Interviewer: How does a small protein cover a surface where greasy side chains lie among acids and arginines? That is the problem posed by our target, a DUF86 domain-containing protein from Actinomycetes.

The target sequence: MSRSPEDRFSDIRAAIDRCIEYRPYLSGADTAMAGMALDAVLRNLAVIGEAVRALPDSALAEFDGVPWAAIAGLRNVIIHEYFRIQPELIVEILDEELLPLAEALRTRRL

The starting design, a 71-residue minibinder: NLREAVREFLRRDGSAAGVQRALTILRMLRAGWQEFHDMFVGRGDPPEDVQAVQDIVDYIDEIIAEVEALQ

Structure prediction before any mutation:
């Protein structure tokens, strides 16, 4: 059963919400929780990248100012660099790429 | 890394409740990566992508086994 663009955007929104939930732990003093949150964020970023790769260009074109190519590339970066990724890079991705995406999607109607 | 984070978490709370919280988190993380693996396999994605995700699942399984051994 194929997933519709609407299903893909729902997957993206849910994964963004989880990343936002976990984001404070990445900068927090609790290093144990930061490490567990990092894995969860990595997986959710890979989910987002995969969903964007699966969306047709026409669906992506409805959103101006979103770095879709960079976001689509997250899947491969994360799965192949999982054991080497620095947390600082992930914080930059969340703050600079994911939050603008979240804002763009907030105005979308189904 | 996740293994060191889990060891530190349990160092601070090695109670039965602490172990169960760690296992709950680990099983949730594992399930998410397993779903990626299964999707890649079913779709015929490149073997190197399948293996990359399998390595993550195997890593989490190793950590789960370490934590289960503490029970």

Designer: It has to bury the nonpolar patches without stranding the charges. All structures and binding outcomes here are computed, not measured. Each candidate mutates the best binder so far, the reference.

Interviewer: Could p.Gly32Trp + p.Asp49Tyr boost affinity?

Designer: No, predicted binding falls sharply. In helix 2, Trp32 reaches target Tyr22, Ala40 and Arg43. In helix 3, Tyr49 keeps packing but forfeits aspartate's salt bridge to target Arg75 and hydrogen bond to target His80. Either mutation could be responsible.

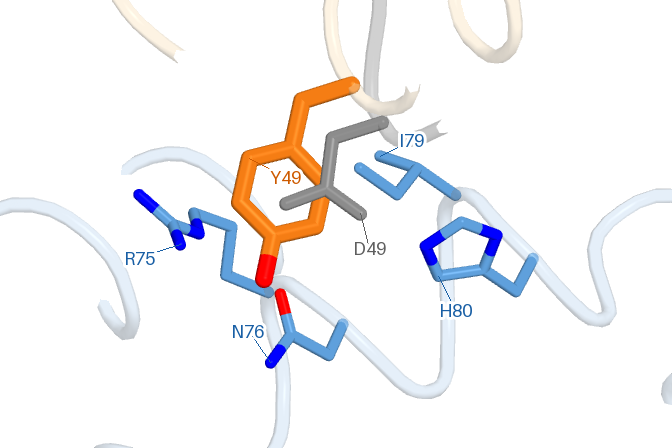
Binder p.Asp49Tyr, old side chain gray and new orange, with target Arg75, Asn76, Ile79 and His80 in blue. These views use one predicted model apiece and draw its polar contacts as dashes; some don't hold up in repeat predictions, and the text doesn't count them.

Interviewer: Does p.Ala5Thr + p.Phe36Asp + p.Tyr59Arg weaken the interaction?

Designer: Yes, it is predicted to. Asp36 pairs with target Arg43 but abandons the ring's packing on target Ala46, Val47 and Glu50. Arg59 loses target Tyr82, and Thr5 shifts from target Ala32 to Met36. A salt bridge may not repay the lost aromatic packing.

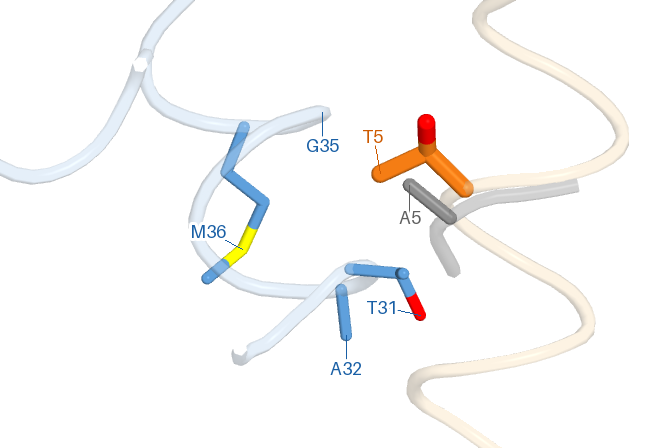
Binder p.Ala5Thr with target Ala32, Gly35 and Met36.

Interviewer: After p.Gly32Tyr + p.Phe36Arg, how well does it bind?

Designer: Far less well, the prediction suggests. Gly32 originally grazes target Arg43, and Phe36 covers target Ala46 and Val47. The mutant cannot be placed reliably, so crowding or charge repulsion is only a guess.

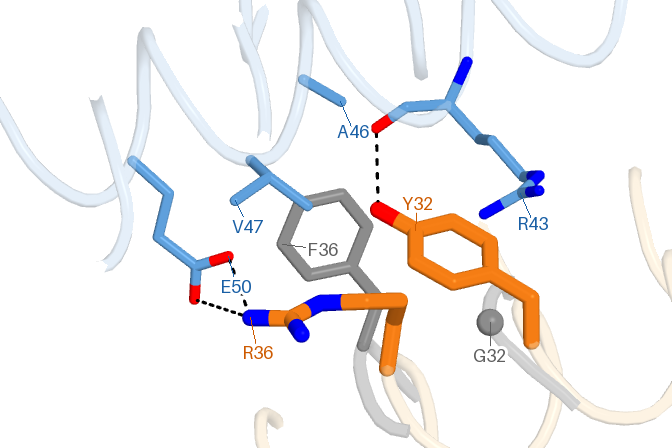
Binder p.Gly32Tyr + p.Phe36Arg with target Arg43, Ala46, Val47 and Glu50.

Interviewer: How does p.Ala5Trp affect the bound state?

Designer: Its computed stability is essentially unaltered. Ala5, in helix 1, touches target Ala32 and Gly35. Tryptophan adds target Met33, Met36 and a hydrogen bond to the Ala32 backbone, but binder Leu2, Phe9 and Leu29 lose contacts, perhaps cancelling the gain.

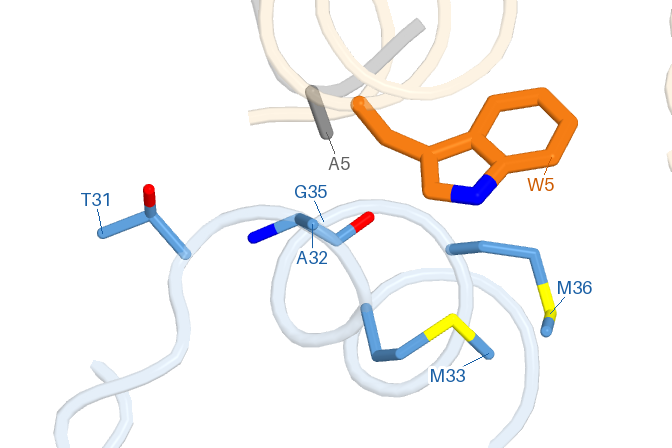
Binder p.Ala5Trp with target Ala32, Met33 and Met36.

Interviewer: Would p.Ile25Leu + p.Arg43Val make a stronger or weaker candidate?

Designer: Neither; predicted binding is equivalent. Leu25 still meets target Met36. Val43 gives up a salt bridge to target Glu50 but also removes a positive charge near target Arg75, and those effects may balance.

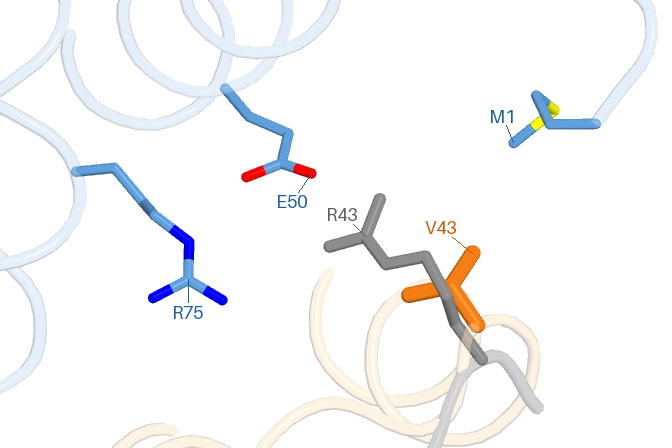
Binder p.Arg43Val with target Glu50 and Arg75.

Interviewer: Could p.Phe40Leu boost binding?

Designer: Yes, predicted binding improves, and this becomes the reference. Phe40, in helix 2, rests on target Arg75 and Ile79, whereas leucine only brushes target Glu50 and Arg75. Binder Asp49 now packs against that arginine, but the contacts do not readily explain the gain.

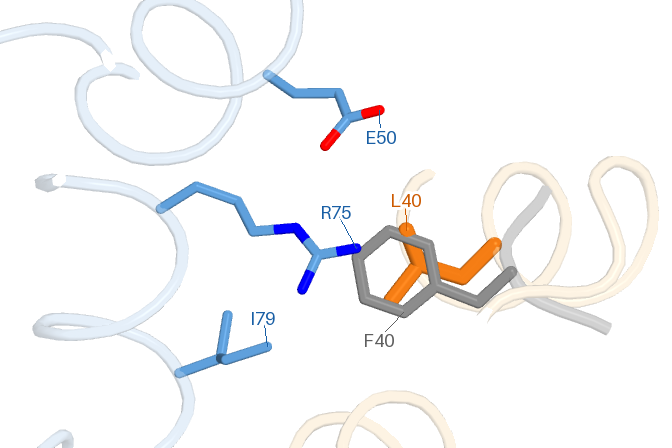
Binder p.Phe40Leu with target Glu50, Arg75 and Ile79.

Interviewer: Does p.Gly32Asp + p.His37Tyr + p.Ile56Tyr weaken the interaction?

Designer: Yes, the modelled interaction weakens greatly. Tyr56 keeps target Tyr82 and adds a hydrogen bond to target Asp39, but binder Trp33 and Tyr59 lose their hold on Tyr82, possibly crowded out. Asp32 leans on target Arg43, while position 37 still has no lasting contact.

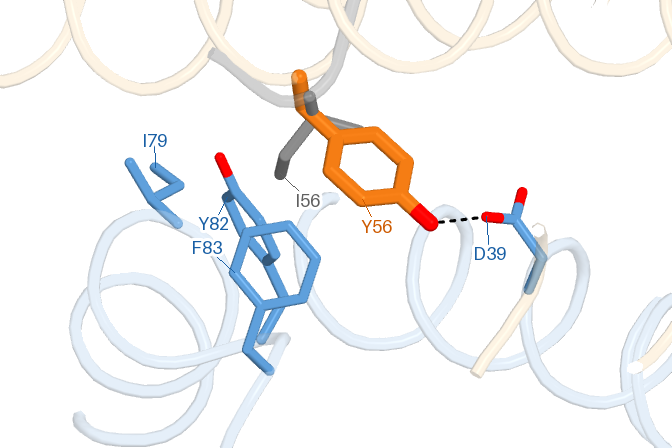
Binder p.Ile56Tyr with target Asp39 and Tyr82.

Interviewer: After p.Arg43Met + p.Asp45Asn, how well does it bind?

Designer: Better, by prediction, so both mutations join the reference. Salt bridges give way to Met43 packing on target Glu50 and loop residue Asn45 hydrogen bonding to target Arg75. The old arginine sits near target Arg53 and the old aspartate near target Glu50, so relief from repulsion may explain it.

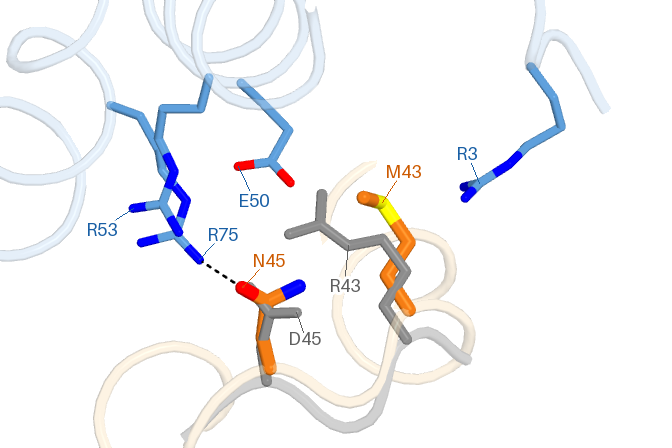
Binder p.Arg43Met + p.Asp45Asn with target Glu50, Arg53 and Arg75.

Interviewer: What is the impact of p.Phe36Leu + p.Leu40Phe on the bound state?

Designer: Its predicted stability stays level. Leu36 keeps only target Val47, while Phe40 extends from target Glu50 to Arg75 and Ile79. Bulk moves one turn along the helix, and the reference stands.

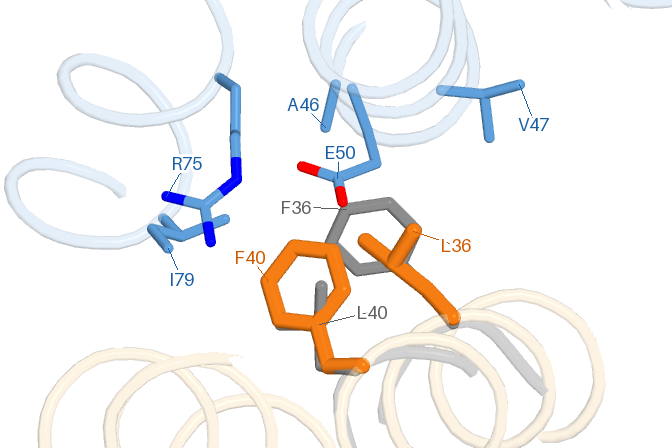
Binder p.Phe36Leu + p.Leu40Phe with target Val47, Glu50, Arg75 and Ile79.

Interviewer: Would p.Ile25Val + p.Phe36Gly + p.Tyr59Glu be stronger or weaker?

Designer: Weaker, as modelled. Val25 retains target Met36, but Gly36 uncovers target Ala46, Val47 and Glu50, and Glu59 loses target Tyr82. Lost packing is a plausible cause, and glycine may also loosen the helix.

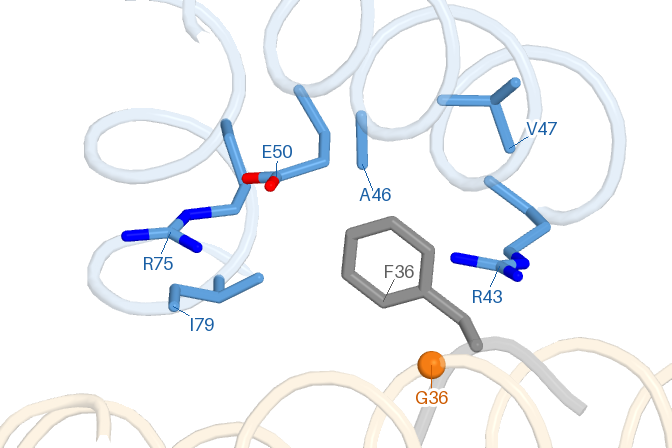
Binder p.Phe36Gly with target Arg43, Ala46, Val47 and Glu50.

Interviewer: Could p.Leu40Phe alone boost affinity?

Designer: No, it is expected to reduce binding. Phe40 regains target Arg75 and Ile79, but binder Phe36 loses target Glu50. Since the same mutation is tolerated alongside Leu36, I infer that rings at both positions compete for space.

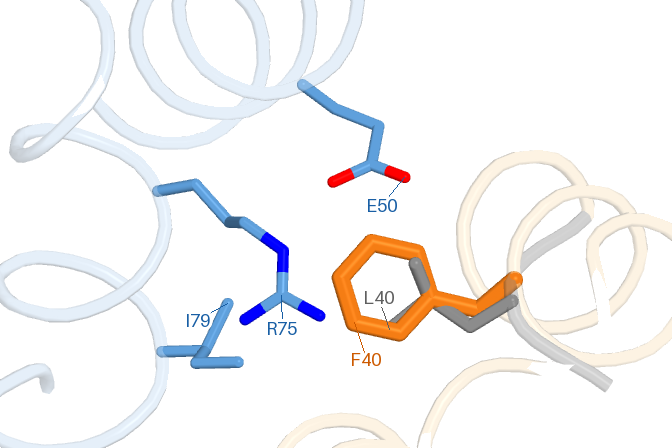
Binder p.Leu40Phe with target Glu50, Arg75 and Ile79.

Interviewer: Does p.Met43Phe weaken the interaction?

Designer: No, the computed interaction is essentially unaffected. Methionine's contact with target Glu50 disappears and the ring merely skims target Arg8, suggesting that nonpolar packing here contributes little.

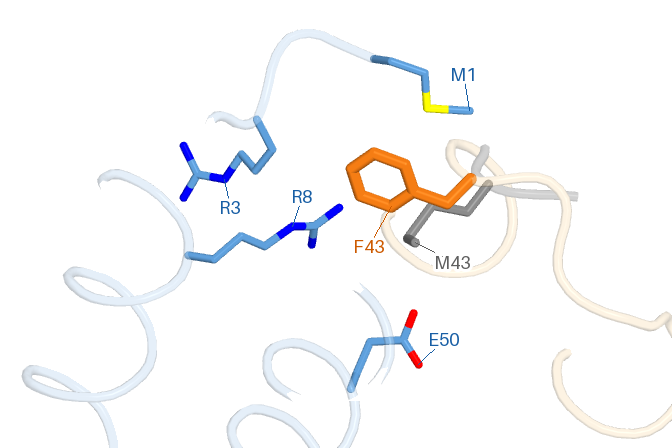
Binder p.Met43Phe with target Arg8 and Glu50.

Interviewer: After p.Phe36Leu + p.Leu40Phe + p.Met43Asp, how well does it bind?

Designer: Better, the prediction says, and this becomes the reference. Leu36 covers target Ala46 and Val47, and Phe40 spans target Glu50, Arg75 and Ile79. Asp43 trades packing on Glu50 for a salt bridge to target Arg8. The other two mutations together leave predicted binding level, so aspartate appears decisive in this setting, despite its like charge near Glu50.

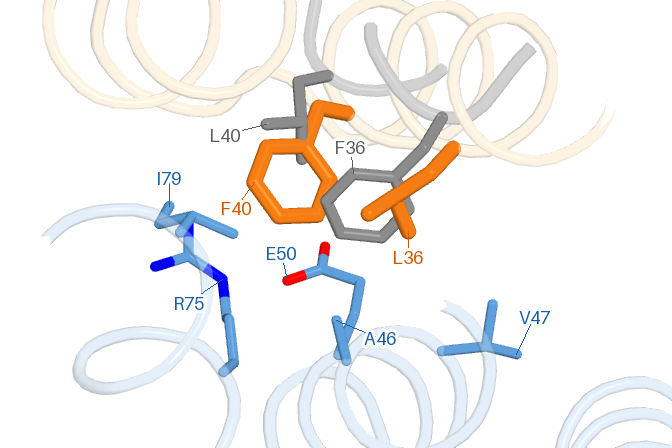
Binder p.Phe36Leu + p.Leu40Phe with target Ala46, Val47, Glu50, Arg75 and Ile79.

Interviewer: How does p.Phe9Ile + p.Asp43Gly affect the bound state?

Designer: The modelled complex is destabilised. Ile9 still touches target Met36, but Gly43 loses the bridge to target Arg8. That seems the likelier cause, although the mutations are not separated.

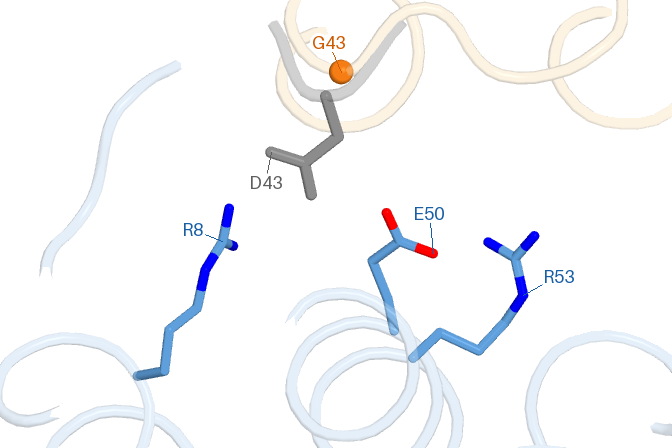
Binder p.Asp43Gly with target Arg8, Glu50 and Arg53.

Interviewer: Would p.Phe9Trp make a stronger or weaker candidate?

Designer: Neither; expected binding is about equal. The larger ring keeps target Met36 and adds target Ala32 and Met33, so more contact here need not help.

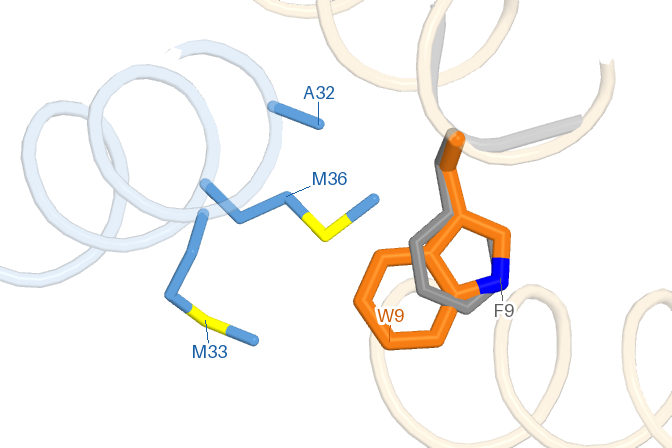
Binder p.Phe9Trp with target Ala32, Met33 and Met36.

Interviewer: Could p.Met39Lys + p.Asn45Trp boost binding?

Designer: No, predicted binding drops steeply. Lys39 still lies against target Glu50 but brings positive charge near target Arg8. Trp45 replaces hydrogen bonds to target Glu50, Arg53 and Arg75 with packing on Arg75 alone. Both changes may hurt.

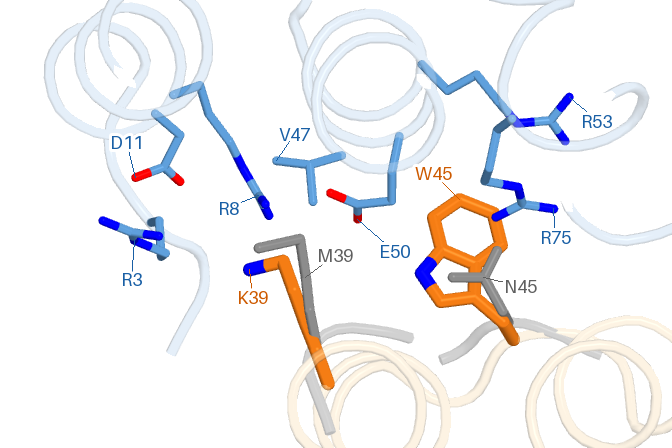
Binder p.Met39Lys + p.Asn45Trp with target Arg8, Glu50, Arg53 and Arg75.

Interviewer: Does p.Gly32Asp + p.Asn45Asp + p.Tyr59Phe weaken the interaction?

Designer: No, its predicted strength hardly changes. Asp32 keeps the backbone hydrogen bond to target Arg43 and adds packing. Asp45 exchanges asparagine's hydrogen bonds for a salt bridge to target Arg75, perhaps offset by nearby target Glu50. Phe59 still covers target Tyr82 and Phe83, so the hydroxyl looks dispensable.

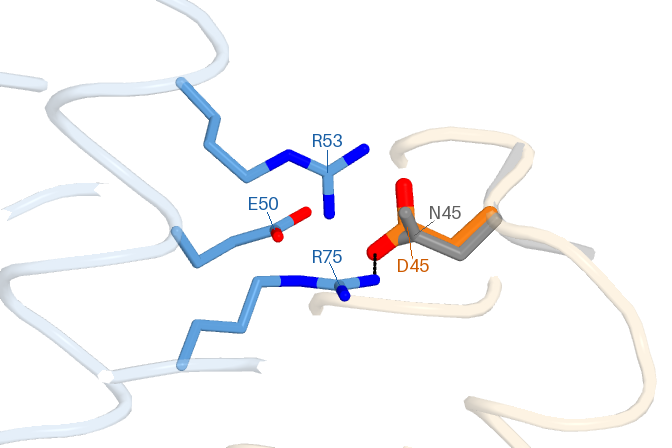
Binder p.Asn45Asp with target Glu50, Arg53 and Arg75.

Interviewer: After p.Val19Arg + p.Glu35Asp + p.Asp43Trp, how well does it bind?

Designer: Less well, by prediction. The shorter Asp35 loses its salt bridge to target Arg43, and Trp43 swaps the bridge to target Arg8 for packing on target Glu50. Position 19 has no persistent contact either way, so the lost charge pairs are the likelier explanation.

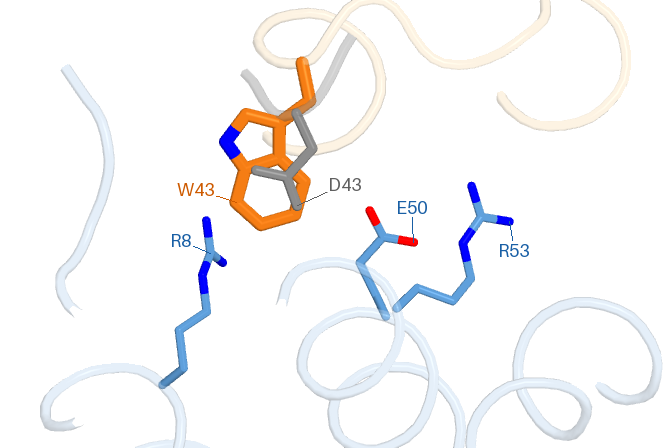
Binder p.Asp43Trp with target Arg8, Glu50 and Arg53.

Interviewer: Which candidate ranks best overall?

Designer: The one differing from the start by p.Phe36Leu + p.Arg43Asp + p.Asp45Asn, with position 40 back at phenylalanine. It is predicted to bind far better than the start, with a confidently modelled interface.

Its sequence: NLREAVREFLRRDGSAAGVQRALTILRMLRAGWQELHDMFVGDGNPPEDVQAVQDIVDYIDEIIAEVEALQ

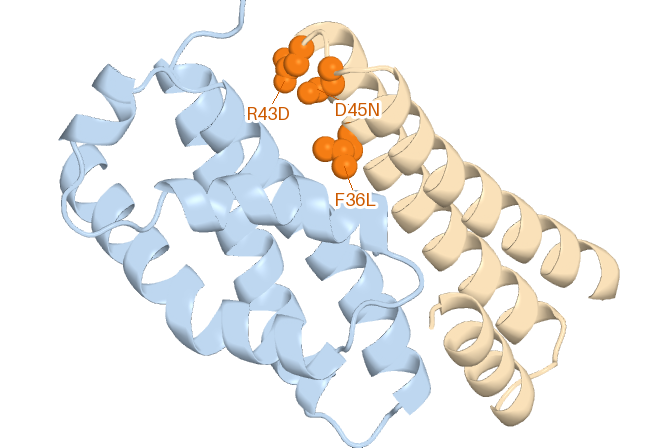
The final complex, target pale blue and binder pale orange, with side chains that differ from the start as orange spheres.

Interviewer: So what does this target want from a binder?

Designer: The predictions favor nonpolar packing bordered by well-matched polar groups. Binder Leu2, Phe9 and Ile25 surround target Met36, while binder Trp33, Ile56 and an aromatic at 59 gather around target Tyr82. Binder positions 36 and 40 do best with one leucine and one phenylalanine, in either order.

Among polar groups, they favor binder Glu35 facing target Arg43, Asp43 facing target Arg8, and Asp49 facing target Arg75 and His80. Neutral Asn45 suits the mixed charges of target Glu50, Arg53 and Arg75, though a candidate with aspartate there holds level.

They disfavor candidates with charge or glycine at binder position 36, charge at 59, lysine at 39, or large rings at 32, 45, 49 or 56. Those warnings come from combined mutations, so individual blame is uncertain. Extra bulk at 5 or 9 brings no predicted benefit.